# Mutating a 72-residue minibinder against a capsid protein

The target was a capsid protein, with this sequence: MKDVGIVHGSAEQAVPLVIGKDTVYVHTDIRPSTETDPLTGKPRSDFVYHEVQYDKDEYLQMMAQQAEENNDLVNTILGVSET

The starting binder was: QSEYEPDDKEEVSSFFREASEIFQKLNKRVISVVKRFAGSSNKEVRKLLTKLLKKYAEFSDQFYDIEEQVDQ

Folding the sequences together gives this model.
């Protein structure tokens, strides 16, 4: 996992998840840029978001762990209901 | 073409298949439990179901983000 922090990207990249070649990109707090482009003096037309990067296997392992946490709740419900 | 150097179709399909297997295995169990215990008079069961559904909604959003990426 690599927490990149706040980055700029195009509208196509300003989505919650992007699947790259080796990396899964997770974007949060996605919003249009409110900055003025210092080179042109005009409003920026891009987006800003927080980016975290995962290896593909790392992301799948994280999903499996989260699924197991949900499974634990299911098992608890079944156990309580039997008593 | 690629803007984030996307994976080729076989590797994207493999990633989605693995994610889908994780999601579908859990989804079956959650649906079963909700159908069986929805409307239970047991307060603890209702509390646990509420907690499960909230946690499951967060998890399923992650899978749907993957699905949306693949469908584009």
């Amino acid at each position: 996992m690599k927490d990149v922090g706040i980055v700029h990207g195009s509208a196509e990249q300003a989505v919650p998840l992007v699947i790259g070649k080796d990396t899964v990109y997770v974007h949060t707090d996605i919003r249009p840029s409110t900055e003025t482009d210092p080179l042109t003096g005009k409003p920026r037309s891009d987006f800003v978001y927080h980016e975290v990067q995962y290896d593909k296997d790392e992301y799948l392992q994280m999903m499996a762990q989260q699924a197991e946490e949900n499974n634990d709740l299911v098992n608890t419900i079944l156990g309580v209901s039997e008593t | 073409q690629s803007e984030y150097e996307p994976d080729d179709k076989e590797e994207v399909s493999s990633f989605f298949r693995e994610a889908s297997e994780i999601f579908q295995k859990l989804n079956k169990r959650v649906i079963s439990v909700v159908k069986r215990f929805a409307g239970s008079s047991n307060k603890e069961v209702r509390k646990l179901l509420t907690k499960l559904l909230k946690k499951y909604a967060e998890f399923s959003d992650q899978f749907y983000d993957i699905e949306e990426q693949v469908d584009q």

All structures and mutation effects here were inferred from computational predictions, and none was measured.

1. V45I with Y56H was predicted to stabilize the complex, and this candidate became the reference, the design on which further mutations were made. In the binder's second helix, V45 had only grazed target I77, V80 and S81, whereas the larger isoleucine rested against V80 and S81. H56 lost the tyrosine's backbone hydrogen bond to target N70. Better hydrophobic filling at position 45 was a plausible explanation, but neither mutation was tested alone.

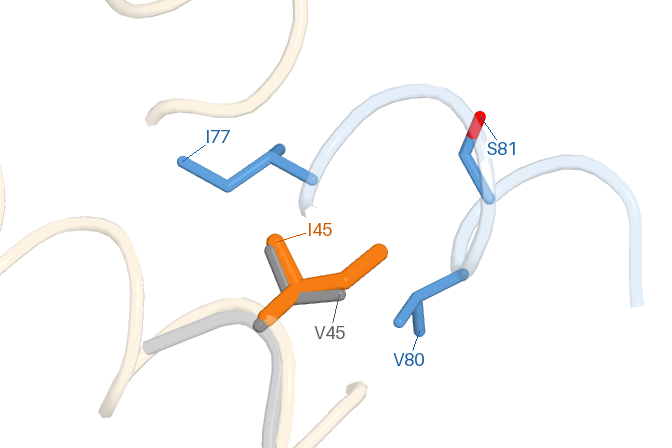
V45I beside target I77, V80 and S81, with the old side chain in gray, the new one in orange and target residues in blue. Throughout, dashed lines are the polar contacts of just the one model drawn; a bond that most other predictions lack is treated as absent in the text.

2. With Q1M and E18Q, predicted affinity seemed about the same as that of the reference, so neither was kept. The binder's first residue gave up a marginal contact with target H8. In the first helix, Q18 leaned on target L60 as the glutamate had, suggesting that this contact did not need a charge.

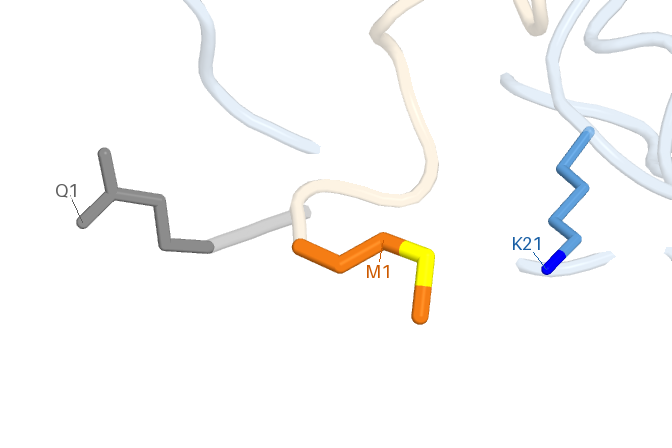
Q1M with target K21, the old binder overlaid on the new pose.

3. The candidate carrying S2G and F15G was predicted to be strongly destabilizing for binding and was dropped. In the first helix, F15 had nestled among target I19, V24, K56, Y59 and L60, while glycine hardly reached L60. Binder F16 picked up some of these contacts, but G2 also lost the serine's hydrogen bond to target E51. Stripping a large side chain from a mostly hydrophobic pocket was the likeliest cause, perhaps compounded by glycine's poor fit in helices.

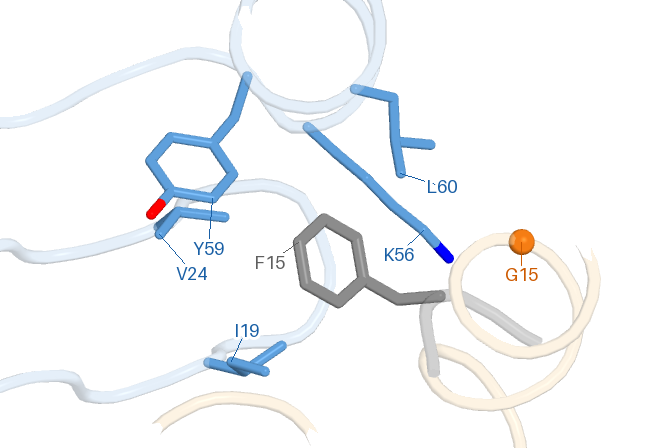
F15G among target I19, V24, K56, Y59 and L60.

4. When A19V and R29E were made in the first helix, modelled affinity slipped, and the reference stayed. Valine kept the alanine's contact with target M63. R29 had hydrogen-bonded to target N71 and N75 and lain against V74, but the shorter glutamate only brushed N71 and V74. Losing arginine's reach and hydrogen-bond donors probably hurt, although a branched valine within the helix could also have contributed.

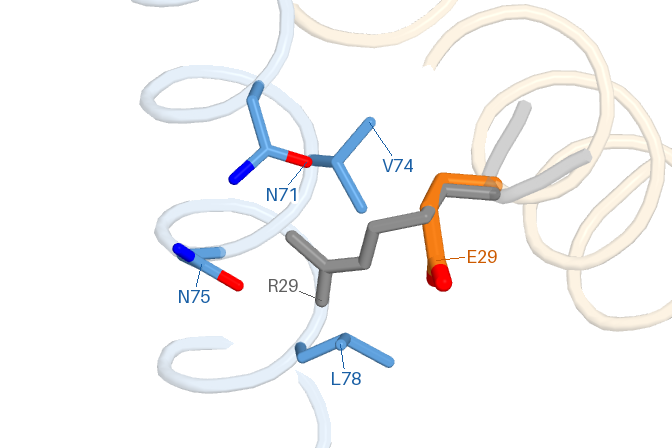
R29E near target N71, V74, N75 and L78.

5. F15M with Q69V gave a binder predicted to be on par with the reference, and was not carried forward. Methionine touched the same target residues as F15, so a flexible hydrophobic chain apparently could stand in for the ring. Near the end of the second helix, V69 still met target L17 and I19, but lost the glutamine's contact with V18 and its hydrogen bond to the I19 backbone.

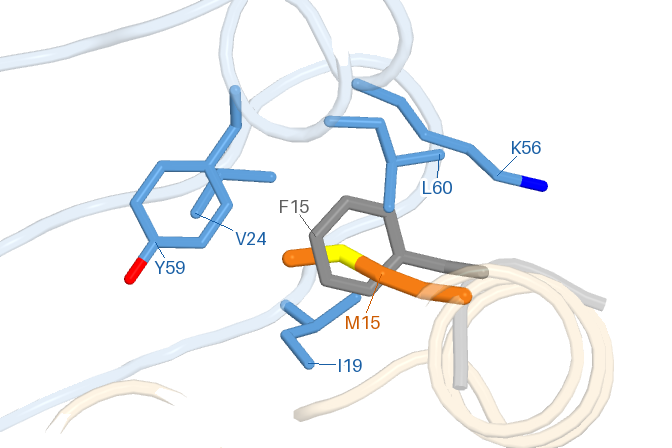
F15M among target I19, V24, K56, Y59 and L60.

6. V12Q and L48Y left the computed stability of the complex essentially unchanged and were set aside. In the first helix, Q12 traded packing against target I19 for a hydrogen bond to its backbone. In the second, Y48 kept the leucine's contacts with target T76 and I77 and reached V80 in place of L73. Position 48 seemed to have room for a larger, aromatic side chain.

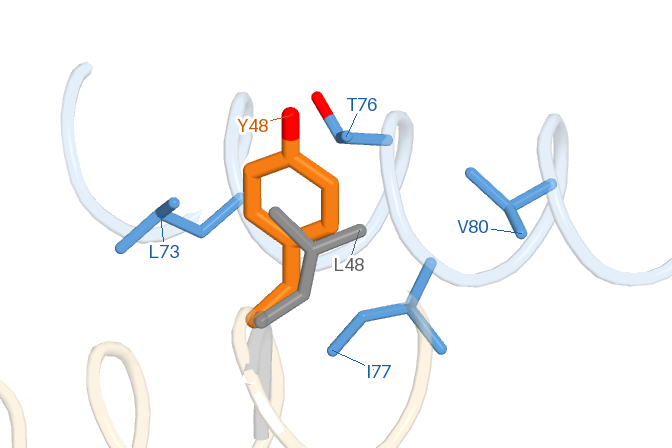
L48Y alongside target L73, T76, I77 and V80.

7. The E5R and F59Y candidate appeared to match the reference in predicted affinity and did not replace it. In the binder's N-terminal loop, E5 had hydrogen-bonded along target K21, D22 and T23 while sitting near the negative charge of D22. Arginine removed both the bonds and the repulsion, which may have offset each other. In the second helix, Y59 kept the packing against target M63, Q66 and A67 and added a hydrogen bond to the M63 backbone.

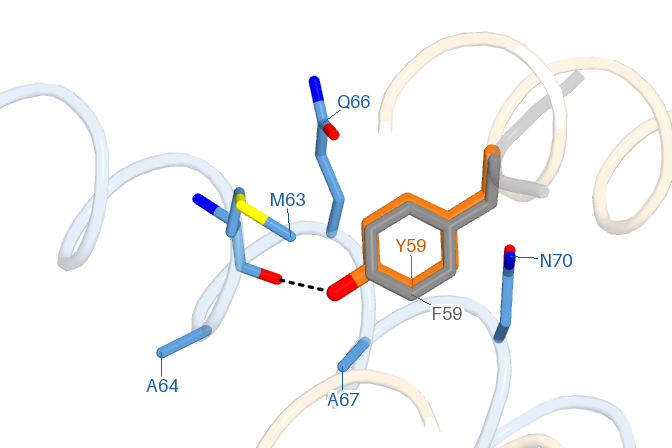
F59Y with target M63, A64, Q66, A67 and N70.

8. For Q62M with E68K, the computed verdict was neutral for binding, and neither was retained. Both lay in the second helix. Binder Q62 had hydrogen-bonded to target Y59, while the methionine settled against target M63, exchanging a polar contact for a hydrophobic one. Position 68 had no lasting contact with either charge, which fitted the tolerance of its reversal.

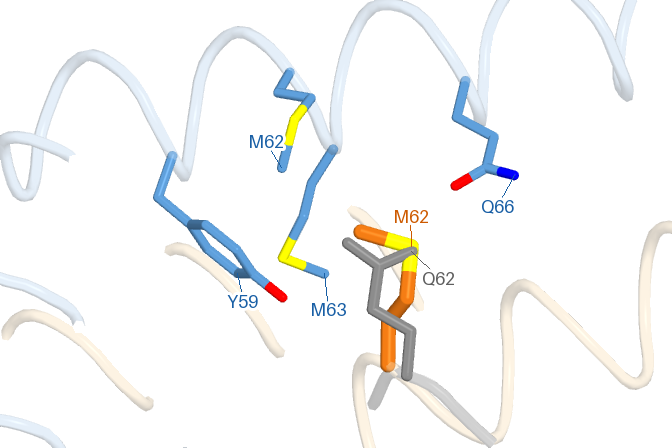
Binder mutation Q62M near target Y59, M62, M63 and Q66.

9. With Y4Q and E44M in place, predicted affinity was preserved, and the reference stood. Loop residue Y4 had lain against target Q13, V18 and Y25 and hydrogen-bonded to H27, Y49 and E51, yet glutamine held none of these. In the second helix, M44 touched target V80 as the glutamate had. The contacts did not explain why so extensive a loss cost so little.

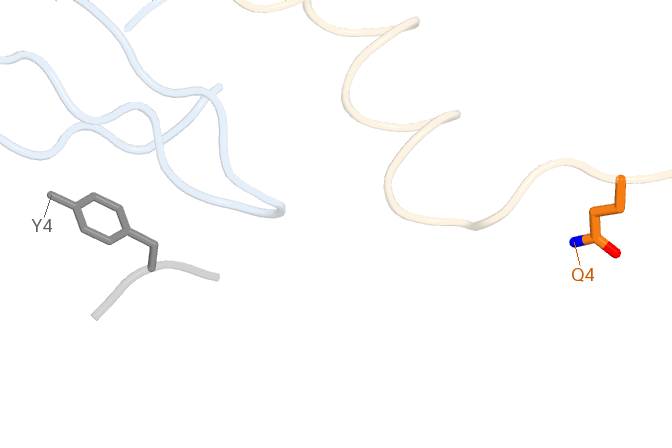
Y4Q with the old binder overlaid on the new pose and no target residue close enough to draw.

10. L26I and V33A produced a candidate expected to bind about as well as the reference, so it was passed over. In the first helix, I26 covered target A67, N70 and N71 just as leucine had. Farther along, A33 lost the valine's contacts with target I77 and L78 and only skimmed V74, suggesting that bulk at position 33 was not essential.

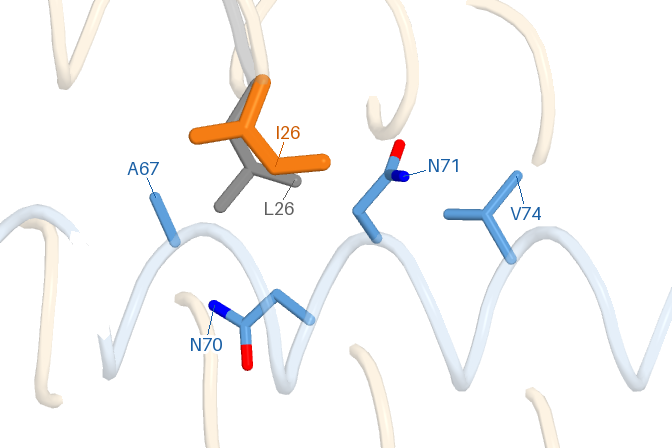
L26I facing target A67, N70, N71 and V74.

11. L26H with R29T destabilized the modelled complex and was rejected. H26 stayed against target A67 and N70 but lost N71, while T29 kept target V74 without the hydrogen bonds to N71 and N75. As with R29E, a poorer prediction accompanied the loss of those bonds, strengthening the case for arginine. Putting a polar histidine in place of leucine may have added to the cost.

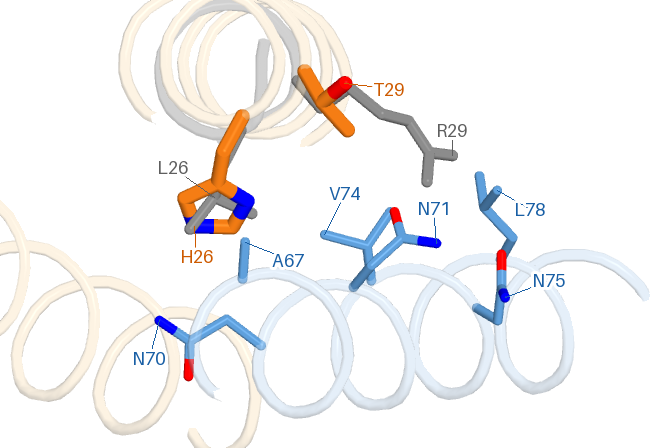
L26H and R29T along target A67, N70, N71, V74, N75 and L78.

12. The E44R and L49M candidate showed much the same predicted affinity as the reference, which remained in place. R44 touched target V80 as glutamate and methionine had, so the aliphatic part of the side chain probably mattered more than its charge. M49 preserved the leucine's hydrophobic contact with target I77.

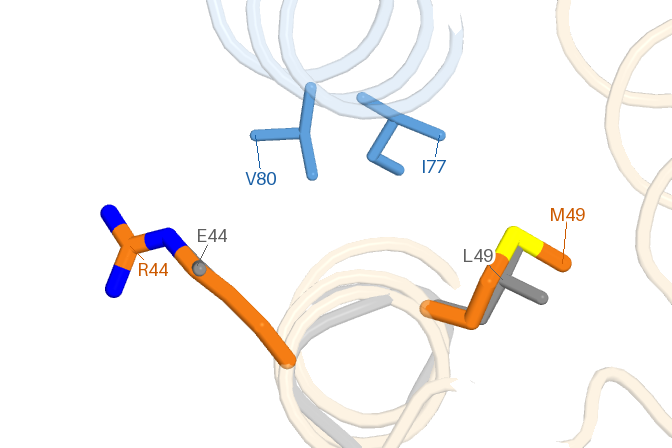
E44R and L49M beside target I77 and V80.

13. D8E with F37H was judged neutral for predicted binding and was not adopted. Loop residue D8 had only a faint contact with target K21, which glutamate did not sustain. Late in the first helix, F37 had covered target I77, L78 and S81, whereas the smaller, more polar histidine merely brushed them. Close packing there appeared dispensable, though a new contact between binder V33 and target V74 may have compensated.

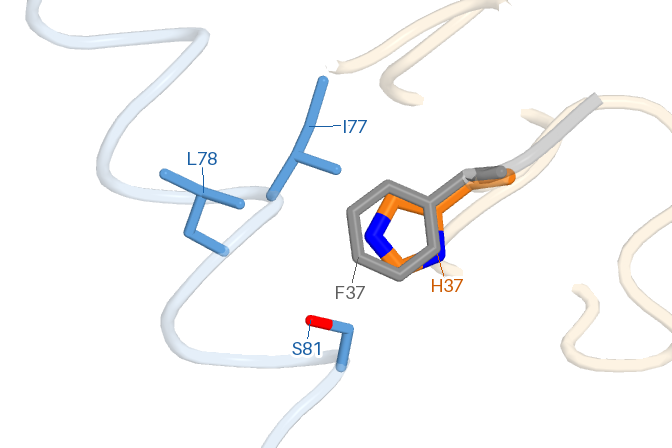
F37H near target I77, L78 and S81.

14. When E11L and F37Y were introduced, computed affinity held steady, and the reference was unchanged. Early in the first helix, L11 lost the glutamate's contact with target K21 and its backbone hydrogen bond to K56. Y37 hydrogen-bonded to target S81 but no longer rested on I77 and L78, again suggesting latitude at this position.

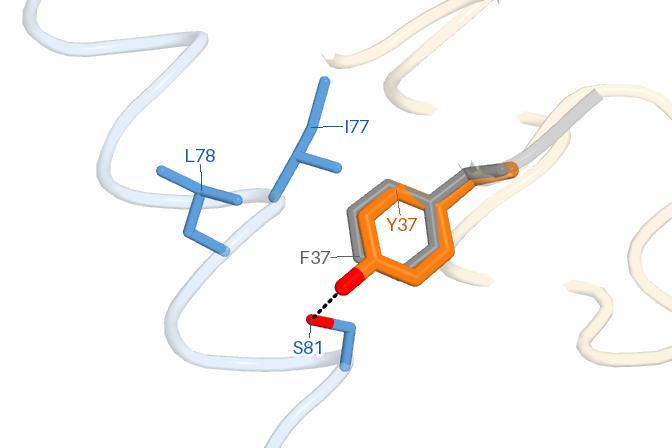
F37Y near target I77, L78 and S81.

15. K25P with K55R gave a predicted better binder, which became the new reference. Position 25, in the first helix, had no stable target contact before or after. In the second helix, K55 had lain against target N70, while arginine only grazed E69, N70 and L73. These contacts did not explain the gain. Proline can bend a helix and may have adjusted the fit, since binder I22 now met target L60 and binder D7 met target K21, but both contacts had also appeared in candidates that did not improve.

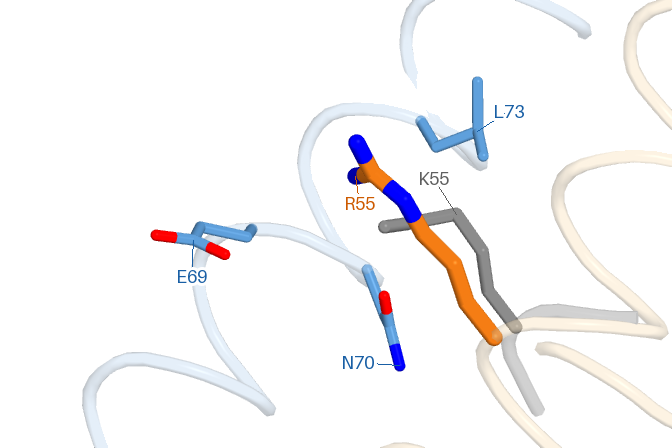
K55R beside target E69, N70 and L73.

16. E5S and E11D left the modelled complex about as stable as the new reference and were not kept. S5 lost the glutamate's glancing contacts with target G20 and K21, and position 11 stayed at the fringe near target K56. Binder D7 also lost its packing and its salt bridge to target K56, suggesting that these loop interactions contributed little overall.

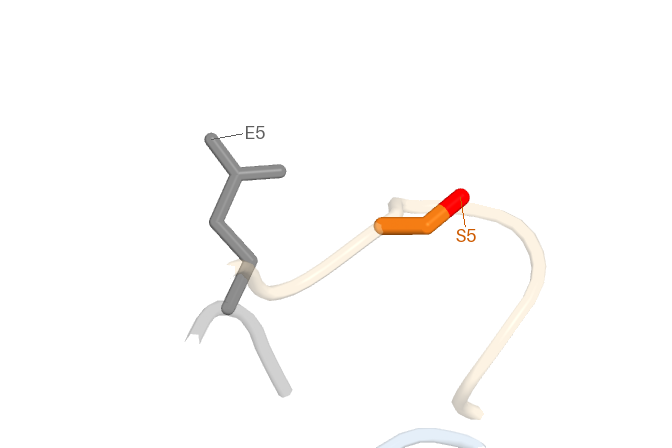
E5S with the old binder overlaid on the new pose and no target residue near enough to show.

17. For Y4L with F59L, predicted affinity came out higher than that of the reference, and both mutations were carried forward. L4 gave up the tyrosine's hydrogen bond to target E51, kept Q13 and Y25, and added the hydrophobic V18. L59 met target M63, Q66 and A67 as phenylalanine had, while binder L52 regained contact with target N70. Leucine may have fitted one or both sites more comfortably than a rigid ring, but the effects could not be separated.

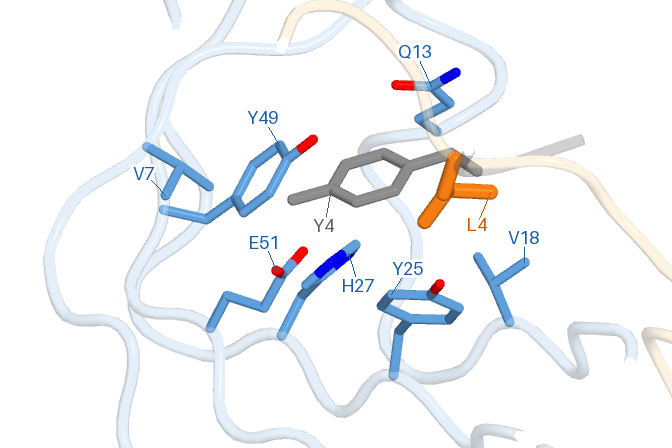
Y4L with target V7, Q13, V18, Y25, H27, Y49 and E51.

18. The prediction for I22M with L48N was destabilizing for binding, so the pair was discarded. In the first helix, M22 retained the isoleucine's contacts with target L60, M63 and A64. N48 still touched target I77 but lost T76. Since tyrosine had been tolerated there, asparagine was plausibly too small and polar for this surface, although a cost from the more flexible M22 could not be excluded.

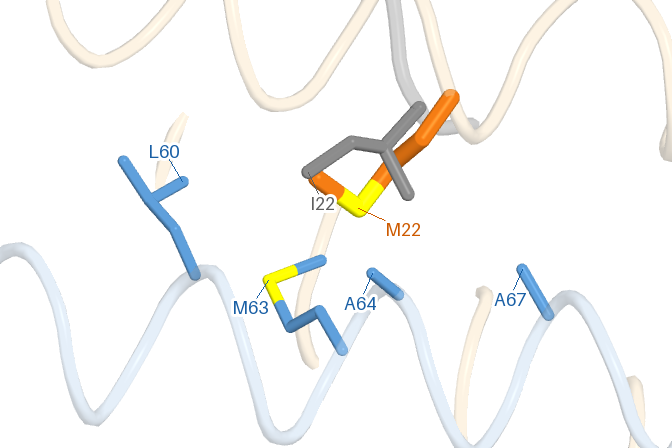
I22M against target L60, M63, A64 and A67.

19. With R36H and Q69M, expected affinity fell, and the reference stayed. In the first helix, H36 lost the arginine's slight contacts with target L78 and S81. M69 still lay along target L17, V18 and I19 but lacked the glutamine's hydrogen bonds to the L17 and I19 backbone, and binder D65 lost target P16. The missing bonds may have mattered, but Q69V had been tolerated alongside F15M, so methionine's longer shape or the change at position 36 could also have been responsible.

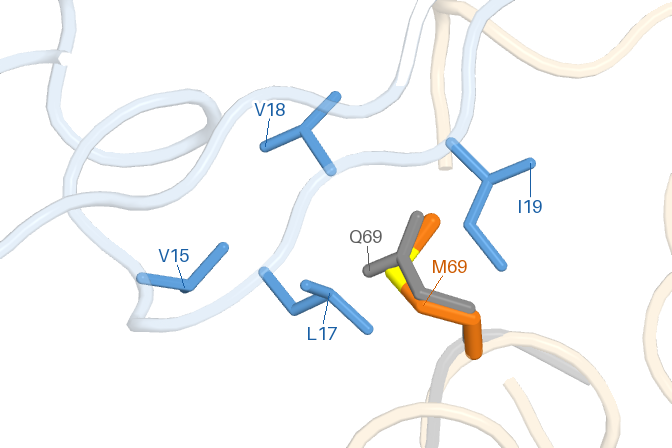
Q69M along target V15, L17, V18 and I19.

The best design overall was candidate 17, which carried Y4L, K25P, V45I, K55R, Y56H and F59L. It was predicted to bind far better than the starting binder, with a confidently modelled interface.

Its sequence was: QSELEPDDKEEVSSFFREASEIFQPLNKRVISVVKRFAGSSNKEIRKLLTKLLKRHAELSDQFYDIEEQVDQ

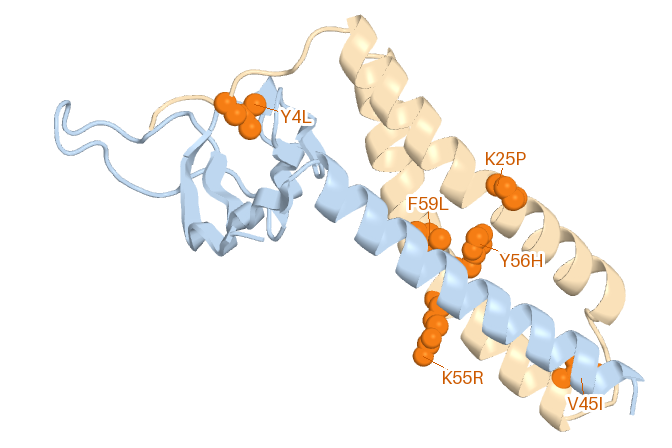
The whole final complex, with the target in pale blue, the binder in pale orange and side chains that differ from the start as orange spheres.

The predictions favored a binder that laid a hydrophobic face along the target's helix from K56 to S81. The clearest apparent anchor was a large nonpolar residue at binder position 15, phenylalanine or methionine, among target I19, V24, K56, Y59 and L60. Binder I22, L26 and L59 covered the target from L60 to N71, while binder I45, L48, L49 and L52 continued toward target S81. Aliphatic side chains featured in improved pairs, as isoleucine at binder position 45 and leucine at 4 and 59.

Among polar contacts, the predictions best supported arginine at binder position 29, reaching target N71 and N75, and more tentatively glutamine at 69, bonding to the backbone of target L17 and I19. Binder P25 and R55 were favored as a pair, with R55 forming a salt bridge to target E69 in the final model. Binder positions 5, 11, 37 and 44 accepted each replacement tried. Allowing for the fact that every mutation came with a partner, the predictions argued against emptying the pocket at position 15, shortening R29, or placing small polar side chains at packing positions such as 26 and 48.